Design review of a nanobody against a teleost SCP domain-containing protein

The starting design was a 112-residue nanobody that sat with all three CDR loops against an SCP domain-containing protein from Teleostei. Every structure and every effect on binding described here was computed rather than measured.

Target sequence: MAGASFEQEFLDTHNAYRRKHGTPELTLSRDLCNSAQEWADHLVAINTMQHSNTNNGENLYYTWSSAPNTLTGKEAVDNWYSEMKDYNFSKPGFTSNTSHFTQVVWKESTEVGVGLGINGETVFVVGQYNPAGNMNMEGYFINNVLPEGGGEKNTSGSDTSSQPPRSEATCTVL

Starting nanobody: EVQLVESGGGLVQAGGSLRLSCVASGITLNSNPLAWYRQPPGNERDWVATIQNDRTRYADSVKGRFTVSRDNAKNTLYLQMNSLEPEDTATYYCWDMNHFIWGQGTLVTVSS

Predicted structure:
Amino acid sequence: MAGASFEQEFLDTHNAYRRKHGTPELTLSRDLCNSAQEWADHLVAINTMQHSNTNNGENLYYTWSSAPNTLTGKEAVDNWYSEMKDYNFSKPGFTSNTSHFTQVVWKESTEVGVGLGINGETVFVVGQYNPAGNMNMEGYFINNVLPEGGGEKNTSGSDTSSQPPRSEATCTVL
Amino acid sequence: EVQLVESGGGLVQAGGSLRLSCVASGITLNSNPLAWYRQPPGNERDWVATIQNDRTRYADSVKGRFTVSRDNAKNTLYLQMNSLEPEDTATYYCWDMNHFIWGQGTLVTVSS
Repeated sequence: MAGASFEQEFLDTHNAYRRKHGTPELTLSRDLCNSAQEWADHLVAINTMQHSNTNNGENLYYTWSSAPNTLTGKEAVDNWYSEMKDYNFSKPGFTSNTSHFTQVVWKESTEVGVGLGINGETVFVVGQYNPAGNMNMEGYFINNVLPEGGGEKNTSGSDTSSQPPRSEATCTVL
Repeated sequence: EVQLVESGGGLVQAGGSLRLSCVASGITLNSNPLAWYRQPPGNERDWVATIQNDRTRYADSVKGRFTVSRDNAKNTLYLQMNSLEPEDTATYYCWDMNHFIWGQGTLVTVSS
């Protein structure tokens, strides 16, 4: 259901915020868009918010509008990013009230997709990410959620080559 | 640590008024859609009202009698309930739709 301009606005807004944090740009994935759209259609059908059962990272946004056709792909991303004001960069970690922000700027995520569900005035926006962000294991938040202006010197400072095997971790929440 | 706490419930006679408050801590309520729901005794939760930014929506059963508002400086959501009817008797909950967070509820009893 999301049109090409909506998808492009969604991607561009992510990448504008990611540039502020020195993180590489995301690319739009058609597979993730298809997955996100399938979930957006499901949320419309059940008329409530619920995370999908996929392994993707996931941000959800609910709103309503008398003119839902005028909704931009920027709006949800702005809302998700606004949680930065509550994020404590001196104590990196997962909290439910900042998890949308941390997924938006998650350094290791490389692909994003978006789905848009509309029923009357009700609107659901689903963002999905691969690799998933918000992995709550030692070192992950400090390495993936950089402060503004915190460009990463990837060639010498990144510790991606020695990371421990992943265990089942508490994953993305709303 | 993230909490929504409702208050202001109580016993009121039909035709009366109450103002409910929902104070958030650990989260900023600003632009998120926030809602009031109510659960009448022995029934499921019913939607009452939603606010996002300056836009509001109401269930038909409360339209014209209830007003939802928020005070961002106090991180508080309000429900002004006027012209109360016995059918409004319920536990009232606030709900942050984008974070899947409920409050604990506040009981409103409207006597005839």

Numbering is sequential along each chain, without an antibody scheme. The binder's CDR1 made mostly polar contacts with target Asn79, Asp86 and Asn97, while CDR2 gathered around Trp64 on a target strand. In CDR3, Met97 and Asn98 met the same strand at Tyr61 and Tyr62, His99 hydrogen-bonded to target Glu83, and Phe100 rested against the target loop at Met49 and Gln50. Each variant was built on, and compared with, the best design so far, called the reference.

The first variant, p.Ser31Asn with p.Asn53Asp, was a predicted improvement on the reference. In CDR1, Ser31 had hydrogen-bonded to target Asn79, whereas Asn31 had no lasting partner. Position 53 in CDR2 made no stable contact before or after. The contacts did not explain the gain, but both mutations were carried forward.

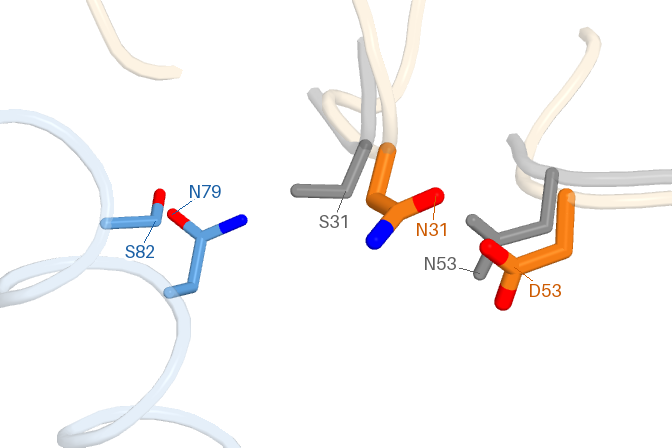
Binder p.Ser31Asn and p.Asn53Asp with target Asn79 and Ser82, showing old side chains in gray, new ones in orange and target residues in blue. Here and below, any dashes link polar atoms that lie close in one sampled model; the text goes by what most predictions agree on, which may be fewer bonds.

For p.Thr50Ile with p.Arg57Tyr, predicted binding went down sharply. Both original CDR2 residues had lain against target Trp64, and the variant could not be placed reliably on the target. Bulkier groups may have crowded the indole ring, although this pair alone could not show which mutation was responsible.

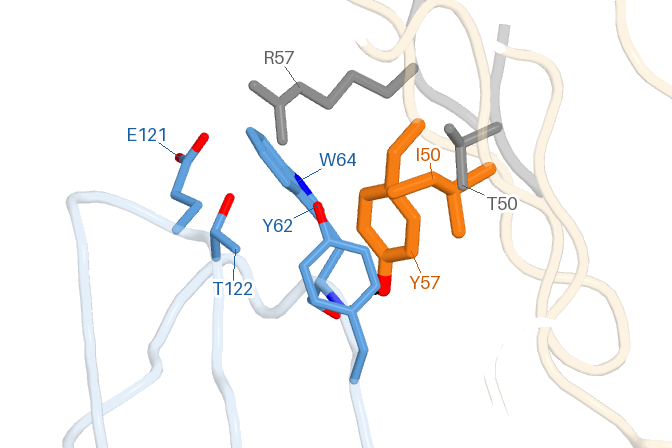
Binder p.Thr50Ile and p.Arg57Tyr with target Tyr62, Trp64, Glu121 and Thr122.

With p.Asn32Asp introduced, the modelled affinity fell. Asn32 in CDR1 had hydrogen-bonded to target Asn79, and with aspartate the binding pose became uncertain. Aspartate has a similar shape but trades an amide donor for a negative charge, which this site may have tolerated poorly.

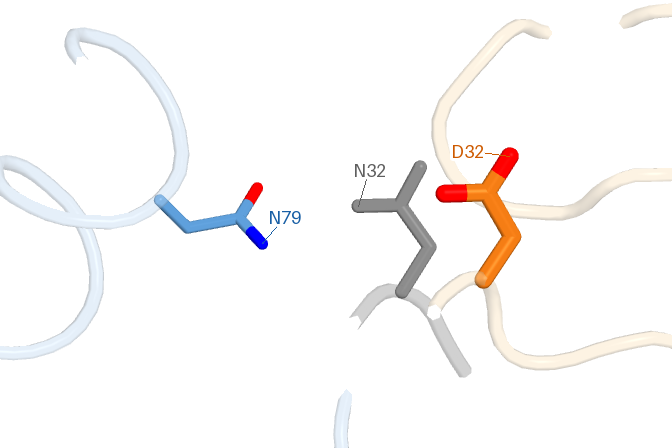
Binder p.Asn32Asp beside target Asn79.

With p.Asn32Met, the binder was predicted to hold the target less tightly. Methionine gave up the hydrogen bond to target Asn79 and found no stable replacement, although binder Gln52 gained packing against target Trp64. Both substitutions suggested that a small, neutral amide suited position 32 in this reference.

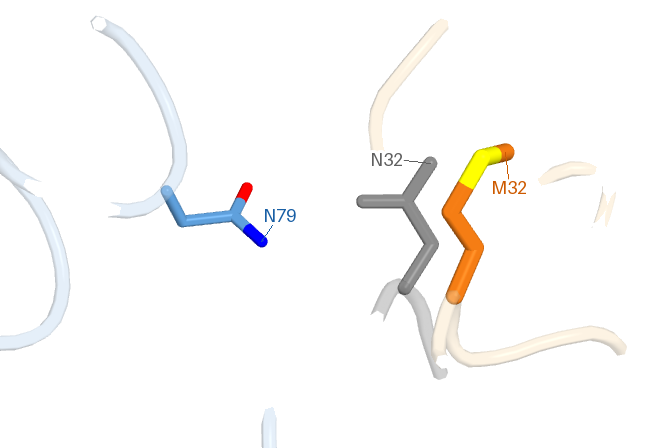
Binder p.Asn32Met beside target Asn79.

The mutation p.Gly26His seemed neutral for predicted binding. This CDR1 position hydrogen-bonded to target Asn97 through its backbone, and histidine preserved that bond, probably explaining why the added side chain mattered little. The reference kept glycine.

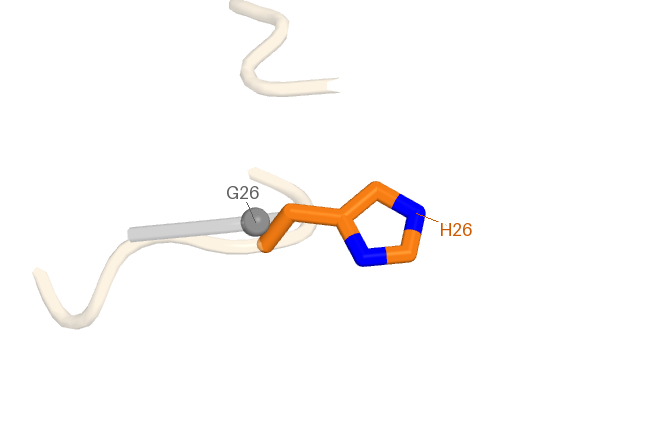
Binder p.Gly26His, with no target residue close enough to be drawn.

The p.Thr28Val variant was a large predicted regression from the reference. Thr28 in CDR1 had leaned on target Lys85 and hydrogen-bonded to Asp86 through both side chain and backbone. Valine, which has nearly the same shape but a methyl in place of the hydroxyl, yielded no dependable pose. The hydroxyl therefore seemed important for seating this loop.

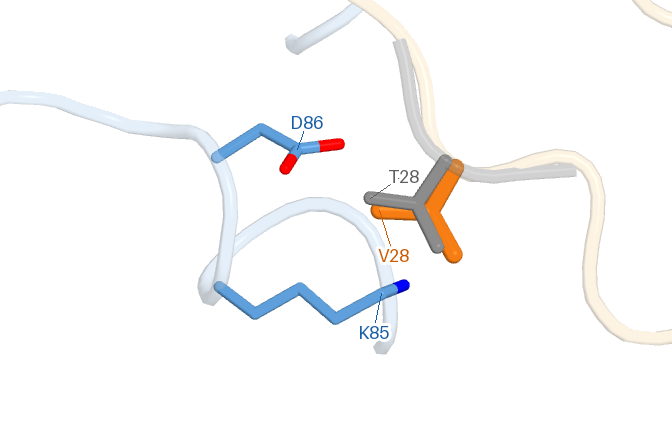
Binder p.Thr28Val, overlaid on the earlier design's pose, with target Lys85 and Asp86.

For p.Phe100Leu, predicted binding went up substantially. Phe100 in CDR3 had touched target Met49, Gln50, His51 and Leu60, and leucine retained Met49 and His51. Elsewhere, binder Gln52 settled against target Trp64, binder Trp95 met target Met49, and binder Arg55 formed a salt bridge with target Glu121. CDR1 lost the packing of Thr28 on target Lys85 and the bond from Asn32 to target Asn79, so neither appeared indispensable. The smaller side chain may have let CDR2 and CDR3 sit more snugly. This variant became the reference.

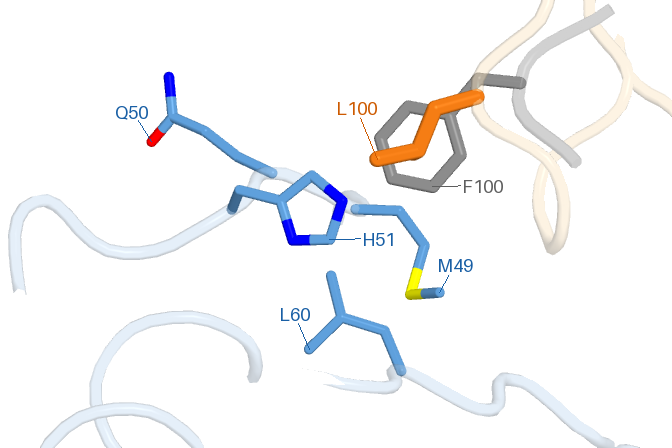
Binder p.Phe100Leu with target Met49, Gln50, His51 and Leu60.

With p.Arg57Ile introduced, the computed affinity fell. In this reference, Arg57 of CDR2 lay along target Trp64, formed a salt bridge with Glu121 and hydrogen-bonded to Thr122. Isoleucine kept only the Trp64 contact, suggesting that hydrophobic packing could not stand in for arginine's charged tip.

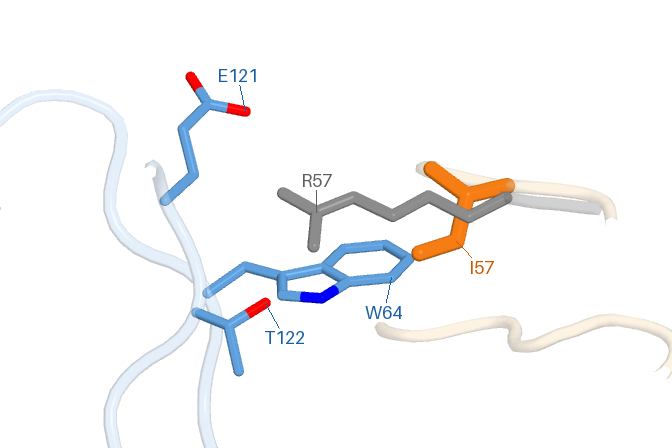
Binder p.Arg57Ile with target Trp64, Glu121 and Thr122.

With p.Ile101Leu, the binder appeared to bind less tightly in the model. Ile101 in CDR3 had only grazed target Ser96. Leucine made no persistent contact, and framework Val2 of the binder lost its packing against target Asn97. Moving the side-chain branch may have disturbed this edge of the interface.

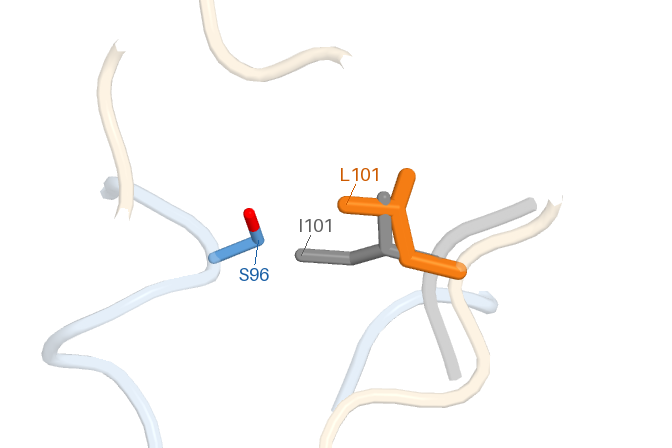
Binder p.Ile101Leu near target Ser96.

The mutation p.His99Asn was predicted to hurt binding badly. His99 in CDR3 had hydrogen-bonded to Glu83 on a target helix and rested on target Asn97, whereas asparagine lay against target Ser96. Binder Arg55 and Arg57 gained hydrogen bonds to the target strand, but Arg55 lost its bridge to target Glu121. Binder Gln52 also lost its bond to the target Trp64 backbone, and binder Asn98 its packing on target Tyr62. Asparagine may have been too short to reach Glu83, letting the wider interface shift.

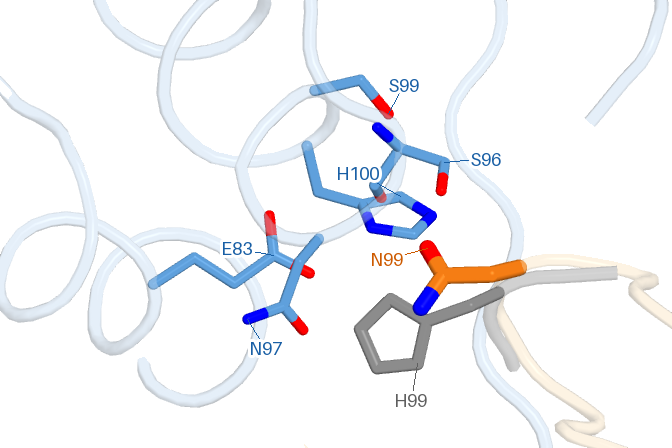
Binder p.His99Asn with target Glu83, Ser96, Asn97, Ser99 and His100.

Together, p.Trp95Tyr and p.Asn98Phe were a predicted regression from the reference. In CDR3, Tyr95 kept the contact with target Met49 and added a bond to its backbone. Asn98 had packed against target Tyr61 and Tyr62, bonded to the Tyr62 backbone, and used its own backbone to bond to target His100. Phenylalanine instead touched target Trp80, Glu83 and His100. Binder Val2 and Gly26 lost their hold on target Asn97, and the Arg55 salt bridge disappeared. Leaving the strand was a plausible cost, but neither mutation was tried alone.

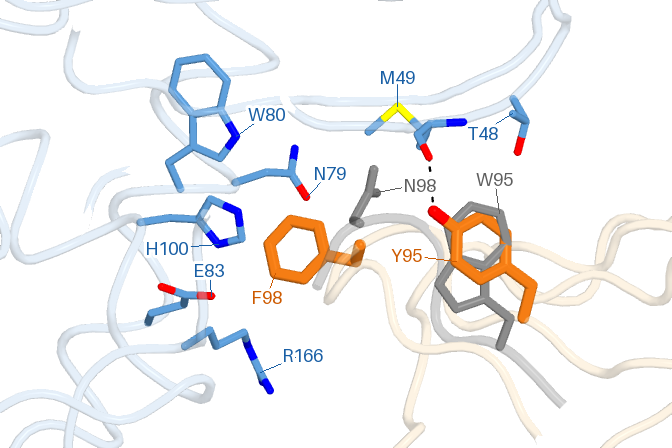
Binder p.Trp95Tyr and p.Asn98Phe with target residues including Met49, Trp80, Glu83 and His100.

For p.Arg57Tyr alone, predicted binding went down steeply. Arginine had engaged target Trp64, Glu121 and Thr122, while the tyrosine variant had no trustworthy placement. A rigid, neutral ring cannot form the salt bridge and may also have fitted poorly. This mutation could have accounted for the earlier loss alongside p.Thr50Ile, though the reference had since changed.

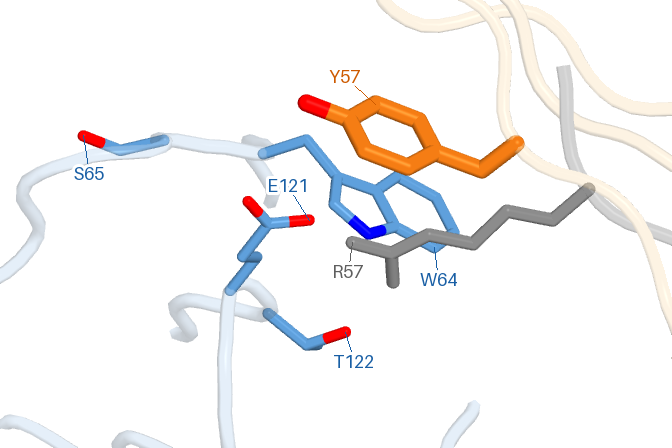
Binder p.Arg57Tyr with target Trp64, Ser65, Glu121 and Thr122.

With p.Met97Ile introduced, the predicted affinity rose markedly. Both side chains at this CDR3 position packed against target Met49 and Tyr62, and the only addition was firmer contact between binder Ile101 and target Ser96. The contacts hardly explained so large a gain, although the less flexible, beta-branched isoleucine may have steadied the loop. This variant became the reference.

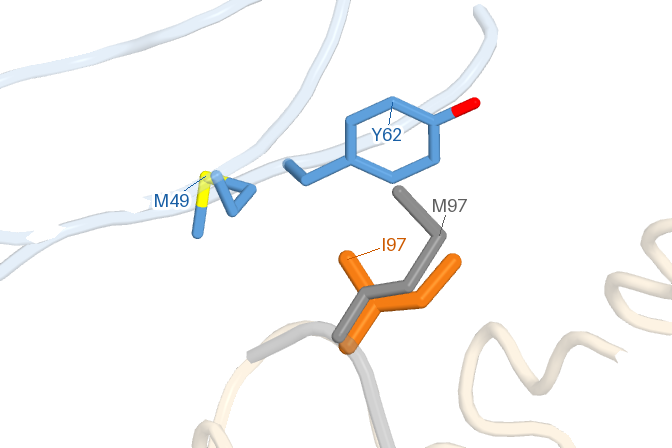
Binder p.Met97Ile with target Met49 and Tyr62.

With p.Arg55Ile and p.Leu100Gly, the binder was expected to bind far less tightly. Ile55 in CDR2 stayed against target Trp64 but lost the salt bridge to Glu121, and Gly100 in CDR3 gave up the packing on target Met49 and His51. New packing between binder His99 and target Glu83 did not compensate. Either loss could have mattered, and their shares could not be separated.

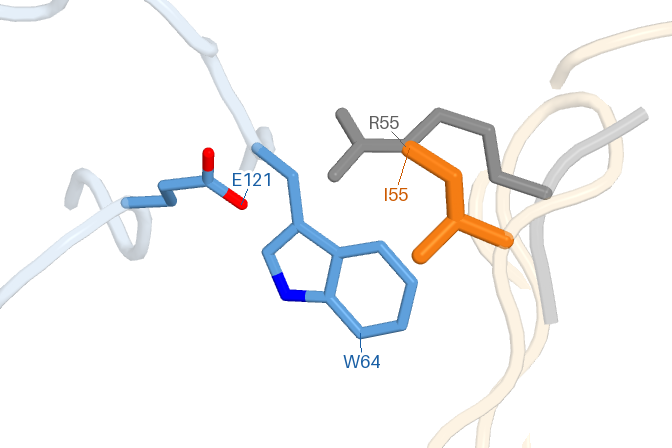
Binder p.Arg55Ile with target Trp64 and Glu121.

The pair p.Arg55Gln and p.Arg57His seemed to hurt modelled binding. Both CDR2 residues still touched target Trp64, and His57 hydrogen-bonded to it. However, the salt bridges to target Glu121 and the bond to Thr122 were gone, and binder Thr50 came off Trp64. As with the other arginine replacements, the result was consistent with a preference for positive charge near Glu121.

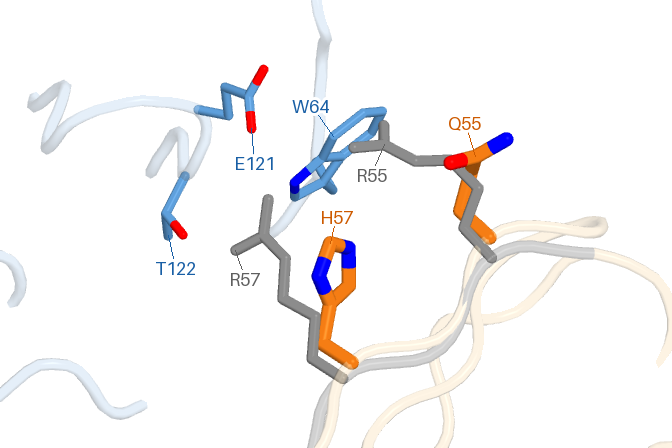
Binder p.Arg55Gln and p.Arg57His with target Trp64, Glu121 and Thr122.

The p.Ile51Ser variant showed essentially no predicted change from the reference. Either residue at this CDR2 position merely brushed target Trp64, so the side chain probably contributed little to the interface. Isoleucine was retained.

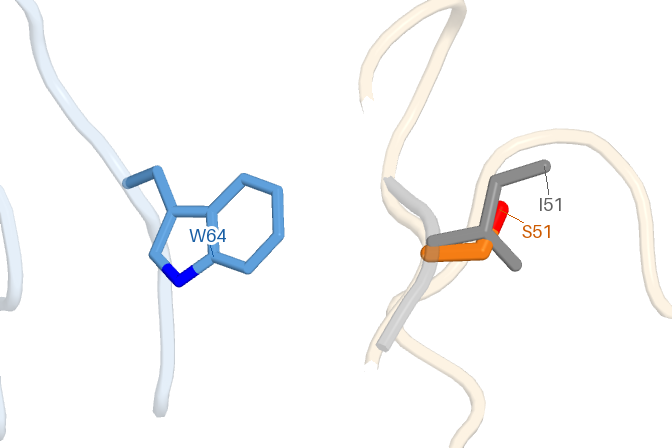
Binder p.Ile51Ser near target Trp64.

For p.Gly26Ser with p.Asn98His, computed binding went down. Ser26 preserved the backbone bond to target Asn97. His98 kept the contacts with target Tyr61 and Tyr62 and bonded to target Asn79, as did binder Asn32, but the backbone bond to target His100 was lost. So were the bridge from binder Arg57 to target Glu121 and the packing of binder His99 and Ile101 on target Asn97 and Ser96. The earlier tolerance at position 26 made His98 the likelier cause, without isolating it.

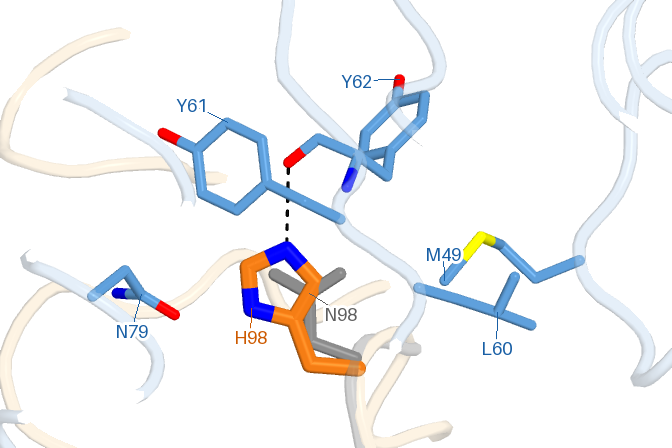
Binder p.Asn98His with target Met49, Leu60, Tyr61, Tyr62 and Asn79.

With p.Leu100Gln introduced, the predicted affinity fell. Glutamine hydrogen-bonded to target His51 but lost leucine's packing against Met49 and His51. A polar bond was apparently a poor exchange for nonpolar contact at this CDR3 position.

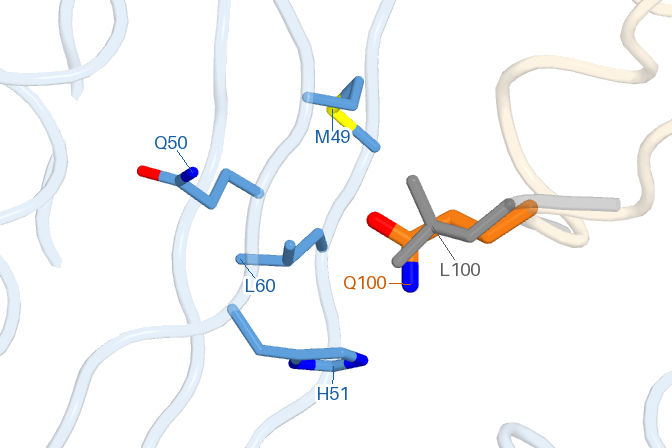
Binder p.Leu100Gln with target Met49, Gln50, His51 and Leu60.

The best design overall carried p.Ser31Asn, p.Asn53Asp, p.Met97Ile and p.Phe100Leu. It was predicted to bind far better than the starting nanobody, and its interface was modelled with confidence.

Final nanobody: EVQLVESGGGLVQAGGSLRLSCVASGITLNNNPLAWYRQPPGNERDWVATIQDDRTRYADSVKGRFTVSRDNAKNTLYLQMNSLEPEDTATYYCWDINHLIWGQGTLVTVSS

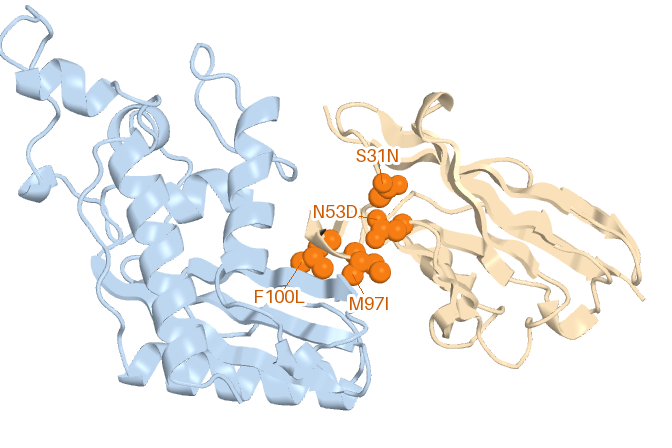
The whole final complex, with the target in pale blue, the binder in pale orange and side chains that differ from the start as orange spheres.

The predictions favored an interface carried by CDR3 and CDR2. In CDR3 they preferred compact, branched hydrophobic side chains, with Ile97 against target Met49 and Tyr62 and Leu100 against target Met49 and His51. An aromatic or polar residue at 100 did less well, as did a paired variant with glycine there. Between these positions they favored His99 for reaching target Glu83 and probably Asn98 for bonding to the target strand, although its larger replacements were tried only in pairs. In CDR2 they favored arginine at 57 and, on evidence from pairs alone, at 55, where a long, positive side chain could both lie on target Trp64 and reach Glu121.

At the edges, the predictions favored keeping binder Thr28, Asn32 and Ile101, even over close analogues, while positions 26 and 51 showed room for variation. The changes they most discouraged were removing the hydroxyl at 28, placing tyrosine at 57 and shortening His99 to asparagine.